# Designing a minibinder against a Cryobacterium HAD domain protein

The target is a HAD domain-containing protein from an unclassified Cryobacterium. Its binding site is a mostly helical surface where lysines and an arginine lie among nonpolar side chains.

Target sequence: MRARLYLDVDGVLNARNAKFIWGEATSTSMTIHHPGGYTDDFTIHWAPDLILALDVLRTKFDVELVWLTTWNENNFVLSHLVPTLQGLAGGRVLPYDPPFSPVIEASGWWKGRGLIKDQAASPTPFIWIDDQEVSLHGQKILTKTTGTPSLLIPTSPIAGLTPEHVEQMSEWLEGLPDDAKTN

The starting binder, 70 residues long: SPVEAFIEFEFEEFYEYVKNKSKEERKELRDKFAVYLLKQLKGVNPKLDYTVDSLIKMYDEFEAEEDAKN

In silico complex, binder last:
């Protein structure tokens, strides 16, 4: 059985204190090229050891990476972020919530909707990592994914994902039924 | 089922959006919502056999139950 990782970027991989948490971190400036020709510049702070730890975990436990992040807009996660990180390649990109239909314009909760919809299409044990959404909406996600094992990890937006979190993920994945580990 | 959980989630979110609107506004928005929800369900599994009309009937029952809780 595959497990699935729904992964945010800002406040998770991109965190101002990544160097303090992981010992070594990089600040990378990039230019985002929008449709219509305008650009945005910004800087991310990220730890190569975190990226490696996640790739090791993905391989060891056969985890499907699924990007659930505002970086999904215009596929920026694959066109700009992943090339910068030099890891976490091959993740599936959930649709970035488009401008609302007129009836849902007030909702704004597209990440939870995307996750619940993805689980409706293909229920799979999952980990969800997000600095804001897990704390705000985790209980609703649990009620809408009853019967599917899950691990919800809220991060500090300043610290991001930590070595202790990666150990927690590893232990949770080890605890999944053995048929998830067979070919 | 996970599909039913998704529908229930969408019904809950839509109800919260419309619950304080007039009866006429609710009906107009409901019809647009059902079109939207059918598109989402086709994205989940294109072989699902929901229709706009069946989703409207399901939602109207949900709305009646939610209104009765107040």
């Amino acid at each position: 059985m595959r497990a699935r990782l729904y992964l945010d970027v800002d406040g998770v991989l991109n965190a101002r204190n990544a160097k303090f948490i992981w010992g070594e971190a990089t600040s990378t400036s990039m230019t985002i090229h929008h449709p219509g020709g305008y650009t945005d510049d910004f800087t991310i702070h990220w730890a190569p050891d975190l990226i490696l730890a996640l790739d090791v975990l993905r391989t060891k436990f056969d985890v499907e990476l699924v990007w659930l992040t505002t970086w999904n807009e215009n596929n920026f996660v694959l066109s700009h972020l992943v090339p910068t990180l030099q890891g976490l390649a091959g993740g599936r990109v959930l649709p970035y919530d488009p401008p609302f239909s007129p009836v849902i314009e007030a909702s704004g909760w597209w990440k939870g909707r995307g996750l619940i919809k993805d689980q409706a299409a293909s229920p799979t044990p999952f980990i969800w990592i997000d600095d804001q959404e897990v704390s705000l909406h985790g209980q609703k996600i649990l009620t809408k994914t009853t019967g599917t094992p899950s691990l919800l990890i809220p991060t500090s937006p300043i610290a991001g994902l930590t070595p202790e979190h990666v150990e927690q993920m590893s232990e949770w994945l080890e605890g999944l039924p053995d048929d998830a580990k067979t070919n | 089922s996970p599909v039913e959980a998704f529908i229930e989630f969408e019904f809950e979110e839509f109800y919260e959006y419309v619950k304080n609107k007039s009866k006429e506004e609710r009906k107009e928005l409901r019809d647009k919502f059902a079109v939207y929800l059918l598109k989402q369900l086709k994205g989940v599994n294109p072989k699902l056999d929901y229709t706009v009309d069946s989703l409207i009937k399901m939602y109207d029952e949900f709305e009646a139950e939610e209104d009765a809780k107040n």

The binder meets the site mainly through helix 1, with support from helix 2, and serves as the first lead. All structures and effects on binding here are computed predictions, and none has been measured.

## 1. P2V+F9M

How does the starting binder respond to P2V+F9M in helix 1?

Predicted affinity decreases sharply, so the starting binder remains the current lead. Binder P2 originally rests against target A120 and P123, while F9 lies among target W109, R113, I116, K140 and K144. The new design cannot be placed reliably on the target. Losing a broad aromatic ring is a plausible cause, but the two substitutions cannot be separated.

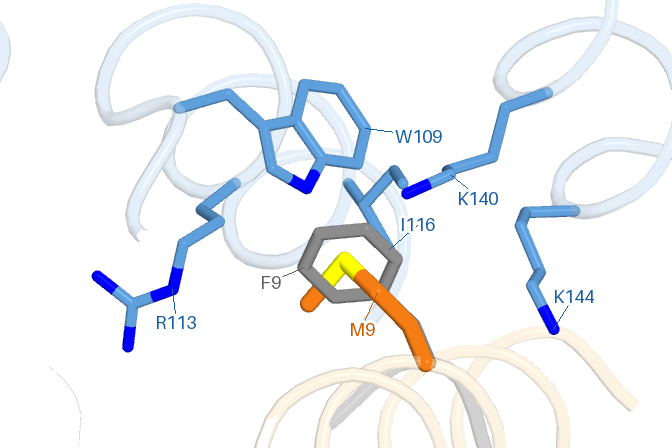
F9M beside target W109, R113, I116, K140 and K144, with the old side chain gray, the new one orange and target residues blue. Here and below, any dashes link polar atoms that lie close in one sampled model; the text goes by what most predictions agree on, which may be fewer bonds.

## 2. K39E

What follows from reversing a charge on helix 2 with K39E?

The substitution is predicted to improve binding, and this design becomes the current lead. Neither lysine nor glutamate here makes a lasting contact with the target, although binder F6 gains packing against target A120. A more negative binder may suit this positively charged site, but no direct contact explains the gain.

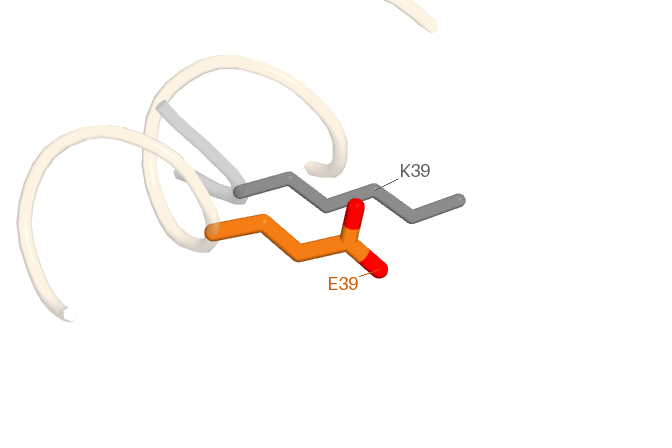
K39E, with no target residue near enough to be drawn.

## 3. E12D+Y17F

What do two conservative helix 1 substitutions, E12D+Y17F, do?

Predicted binding is far weaker, and both are dropped. In the current lead, binder E12 forms a salt bridge with target K144, and Y17 only grazes target V103 and E105. No dependable bound arrangement emerges for the new design. Aspartate's shorter reach could weaken the charge pairing, though the lost tyrosine hydroxyl may also matter.

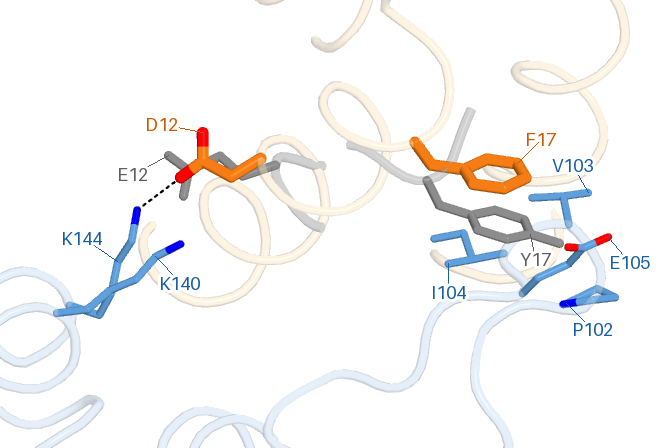
E12D+Y17F with target P102, V103, I104, E105, K140 and K144.

## 4. E13V+Y17M

How does helix 1 fare with the more nonpolar pair E13V+Y17M?

Predicted affinity is essentially unchanged, so the current lead stays. Binder position 13 trades a salt bridge with target K140 for packing against W109 and R113. Binder M17 settles against target I104 and E105, where tyrosine made only glancing contact nearby, and binder F9 reaches target I141. The added packing may roughly repay the lost charge pair.

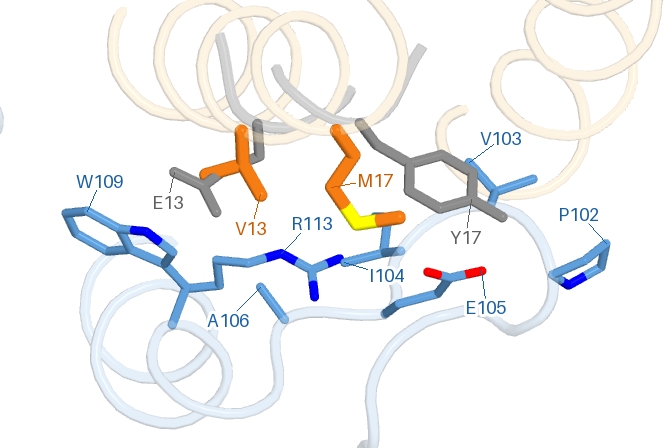
E13V+Y17M with target V103, I104, E105, W109 and R113.

## 5. Q40E+G43E

What happens when Q40E+G43E adds two acidic side chains to helix 2?

The pair is computed to be neutral and is not kept. Binder position 40 exchanges a hydrogen bond to target K117 for salt bridges with R113 and K117. Binder E43 also pairs with target K117, whereas glycine had no stable partner. Exposed salt bridges often yield little net benefit, because charged groups must shed water to form them.

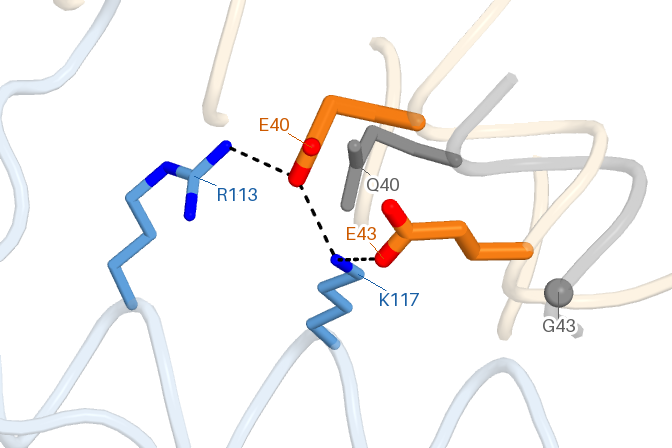
Q40E+G43E with target R113 and K117.

## 6. Q40E

What does Q40E do by itself?

It is predicted to impair binding, and the current lead stands. Binder E40 again replaces the hydrogen bond to target K117 with salt bridges to R113 and K117, so the contacts do not explain the loss. One possibility is competition with binder E10, which already pairs with target R113. Comparison with design 5 suggests that G43E offsets the cost there.

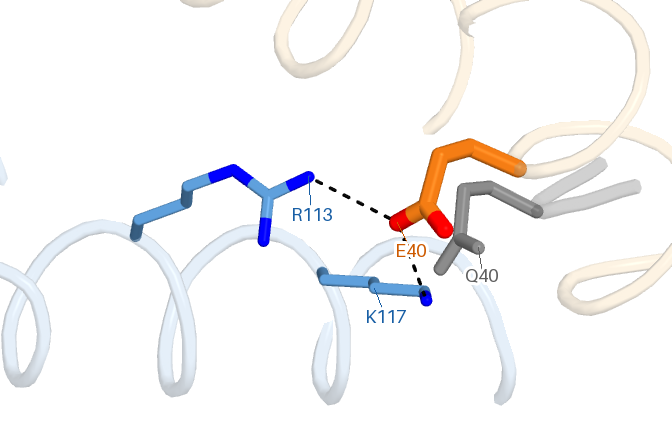
Q40E with target R113 and K117.

## 7. P2H

How does P2H, at the start of helix 1, affect the design?

Predicted affinity decreases, so proline stays. Histidine retains the packing against target A120 and P123, adds Q119 and hydrogen bonds to T148. Binder E13 also gains a hydrogen bond to target W109. These additions do not account for the decline, which may instead reflect how well rigid proline suits the first turn of a helix.

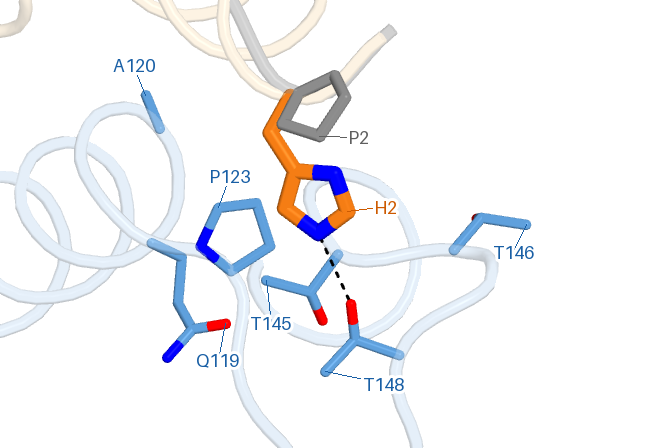
P2H with target Q119, A120, P123 and T148.

## 8. E10A+F33Y

What is the effect of E10A+F33Y, one substitution in each contacting helix?

Predicted binding holds level, and neither is adopted. Alanine gives up binder E10's packing and salt bridge with target R113, while binder E13 switches its salt bridge from target K140 to R113. Binder Y33 lies against target S101, whereas F33 only brushed V103. The switch or the new packing may compensate for the missing glutamate.

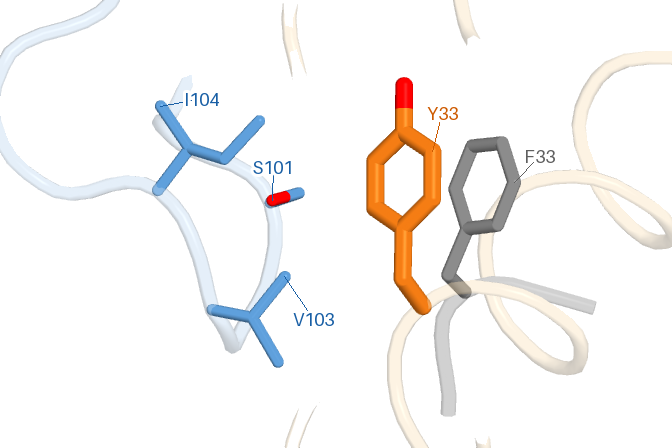
F33Y with target S101, V103 and I104.

## 9. K32I

How does K32I, a branched nonpolar residue on helix 2, compare with the current lead?

It is computed to be unfavorable and is discarded. Neither side chain holds a steady contact with the target, and the only new interaction is a hydrogen bond from binder E13 to target W109. The contacts leave the result unexplained, though isoleucine generally suits an exposed helical position less well than lysine.

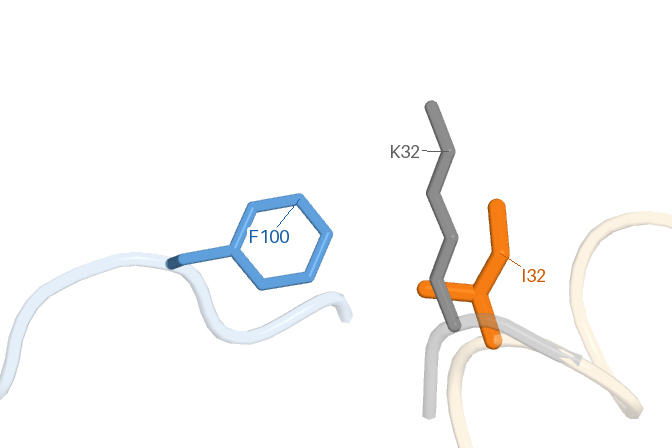
K32I with target F100.

## 10. A5I+Y36W

What comes of enlarging a side chain on both helices with A5I+Y36W?

This design scores far below the current lead and is set aside. Binder I5 lies against target K144 as alanine did, but binder E8 loses its salt bridge to that lysine. Binder W36 spreads over target F100, S101 and R113, whereas tyrosine only skimmed R113. Either bulkier residue could disturb the fit.

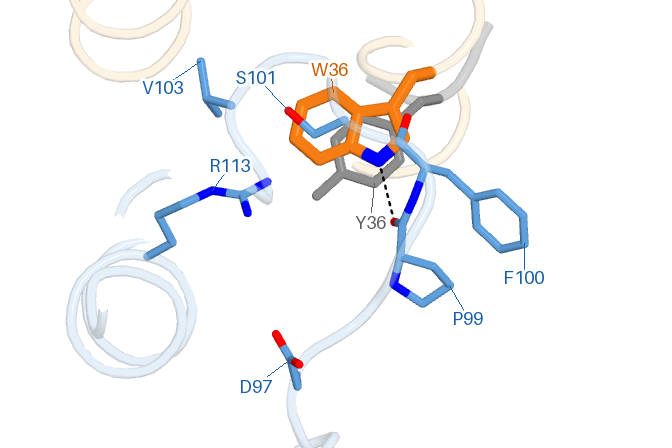
Y36W with target D97, F100, S101, V103 and R113.

## 11. E10M+Q40E

What happens when Q40E returns with a helix 1 partner, as E10M+Q40E?

Predicted affinity increases, and the current lead now carries E10M+K39E+Q40E. Binder M10 gives up the salt bridge with target R113 but still packs against it and also reaches S107. Binder E40 lies along target K117, with a salt bridge replacing glutamine's hydrogen bond.

Nearby, binder E13 meets target G108, and binder F14 gains packing and a backbone-to-backbone hydrogen bond with target A106, while binder F6 leaves target A120. Since Q40E alone is unfavorable, E10M makes the difference in this pairing. Its flexible, uncharged side chain may let helix 1 settle against target residues 106 to 108.

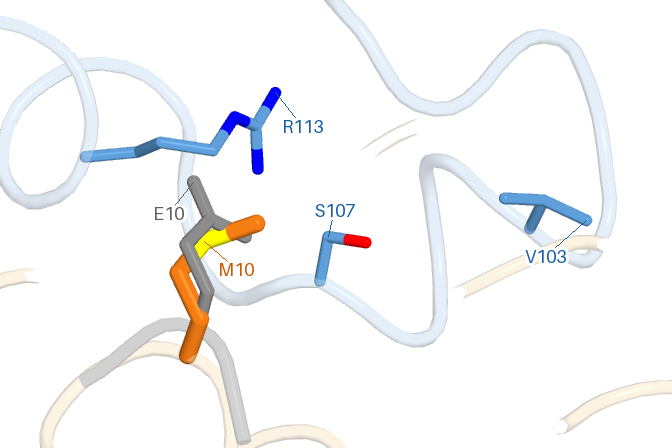
E10M with target V103, S107 and R113.

## 12. V3I+F6L

How does V3I+F6L, early in helix 1, change the picture?

Predicted binding is weaker, and the pair is not retained. Binder position 3 hardly reaches target A120 with either side chain. Binder L6 keeps target I116 and K117 but loses phenylalanine's contact with R113. Elsewhere, binder M10 loses target S107, while binder F9 and Y36 gain packing against target G108 and R113, respectively. Leucine may fill the space less well, though it is not tested alone.

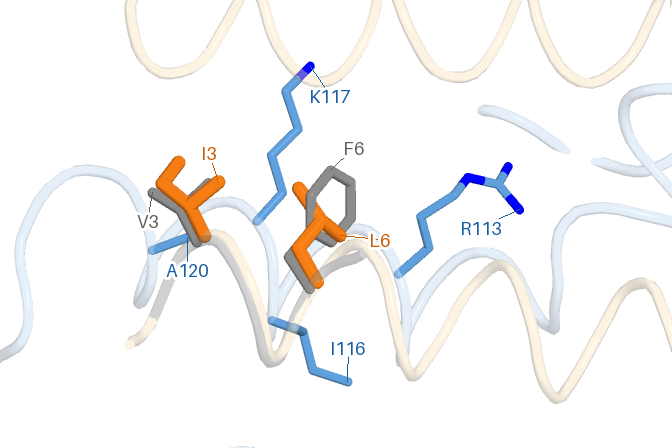
V3I+F6L with target R113, I116, K117 and A120.

## 13. Y36R+V44I

Where does Y36R+V44I on helix 2 leave the design?

It scores about level with the current lead, which is kept. By now, binder Y36 hydrogen bonds to target D97 and R113 and rests against V103, I104 and S107. Arginine replaces these contacts with a salt bridge to target D97, but sits near the positive R113.

Binder E40 gains a salt bridge with target R113, yet approaches the negative D97 and loses its packing against K117. Binder I44 covers target K117, A120 and A121 just as valine did. The gains and penalties plausibly cancel.

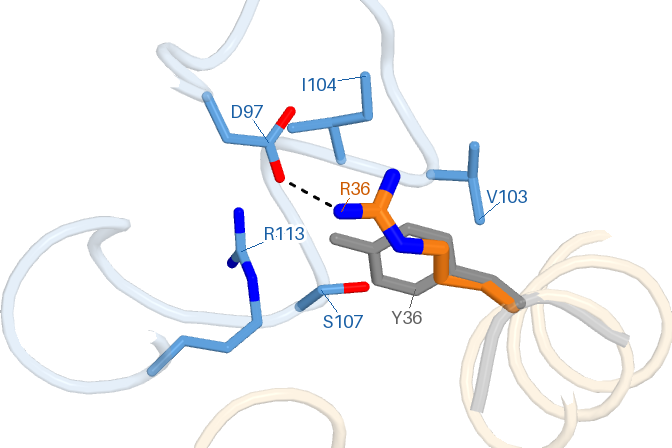
Y36R with target D97, V103, I104, S107 and R113.

## 14. E13I+E40Q

What results from removing two negative charges with E13I+E40Q?

The pair is predicted to impair binding, so both glutamates stay. Binder I13 packs against target W109 and R113, giving up the G108 contact and K140 salt bridge. Binder Q40 reverts to a hydrogen bond with target K117. Binder M10 also loses target S107, and binder F14 loses its packing and backbone hydrogen bond with target A106. Undoing much of what design 11 gained may explain the decline, but neither substitution can be singled out.

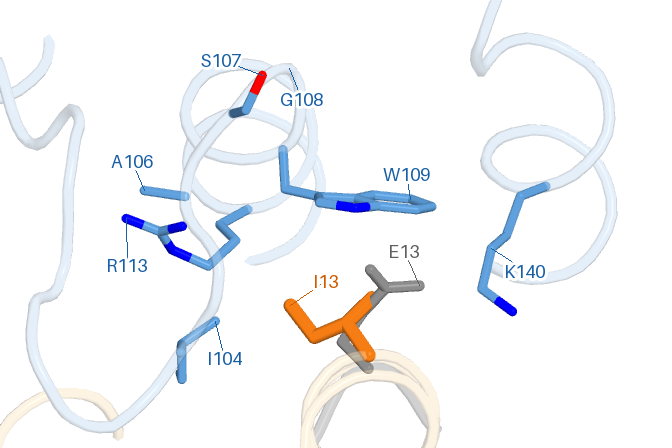
E13I with target A106, S107, G108, W109, R113 and K140.

## 15. F9W+F33L

How does replacing two phenylalanines, as F9W+F33L, turn out?

Predicted affinity decreases, leaving the current lead in place. On helix 1, binder W9 keeps target G112, R113, I116 and K140 and adds I141, but loses W109 and K144. Binder E13 gains target S107. On helix 2, position 33 stays at the fringe of target V103 and S107. The contacts change most at position 9, hinting that the larger ring fits less well, although L33 could affect the binder's own packing.

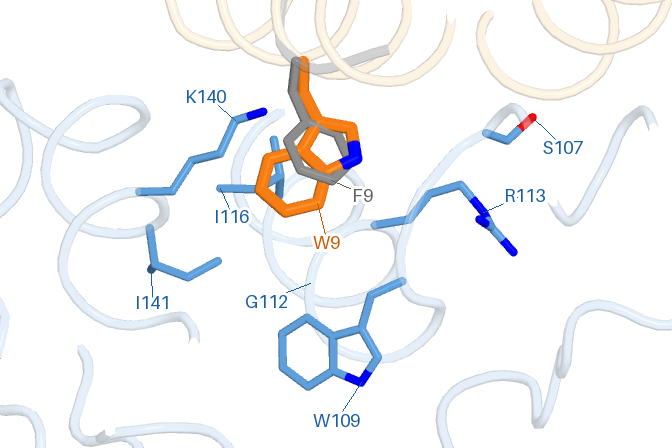
F9W with target W109, G112, R113, I116, K140 and I141.

## 16. E12D+K32Y

What does E12D+K32Y, a shorter acid on helix 1 and a ring on helix 2, produce?

It is computed to be strongly unfavorable and is not carried forward. Binder E12 bridges target K140 and K144, whereas D12 reaches only K144. Binder Y32 rests against target V103, as lysine does in the current lead. E12D also accompanies the large loss in design 3, suggesting that glutamate's length matters, though neither design isolates it.

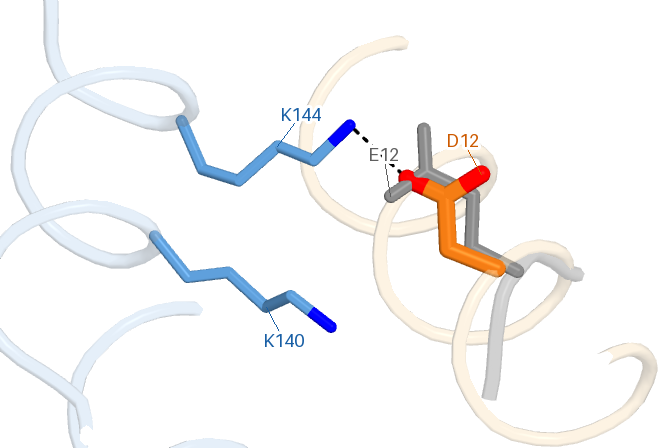
E12D with target K140 and K144.

## What this target wants from a binder

The best overall is design 11, carrying E10M+K39E+Q40E, and its predicted binding is far stronger than the starting binder's.

Final sequence: SPVEAFIEFMFEEFYEYVKNKSKEERKELRDKFAVYLLEELKGVNPKLDYTVDSLIKMYDEFEAEEDAKN

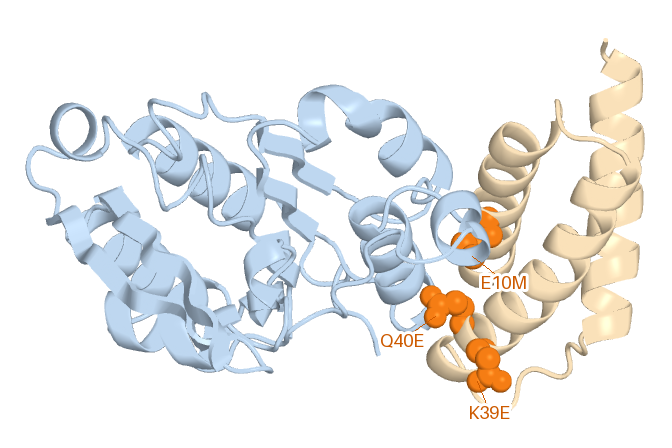
The final complex, with the target pale blue, the binder pale orange and the E10M, K39E and Q40E side chains as orange spheres.

The predictions favor a nonpolar center on binder helix 1: F6 and F9 against the target surface around R113 and I116, and M10 against target S107 and R113. Binder F14 and Y17 extend this face to target A106 and E105, while P2 suits the start of the helix. On helix 2, binder Y36 supplies packing and hydrogen bonds, and V44 covers target K117, A120 and A121.

Around that center, the predictions favor glutamates facing lysines: binder E8, E12 and E13 toward target K140 and K144, and binder E40 toward target K117 when M10 accompanies it. Glutamate is also favored at binder position 39, without a direct contact.

They disfavor P2H and K32I. With less certainty, because these substitutions come in pairs, they also disfavor shortening binder E12, replacing F6 or F9, and enlarging A5 and Y36 together. Extra contacts alone are a poor guide, since several designs gain them while predicted binding stays level or weakens.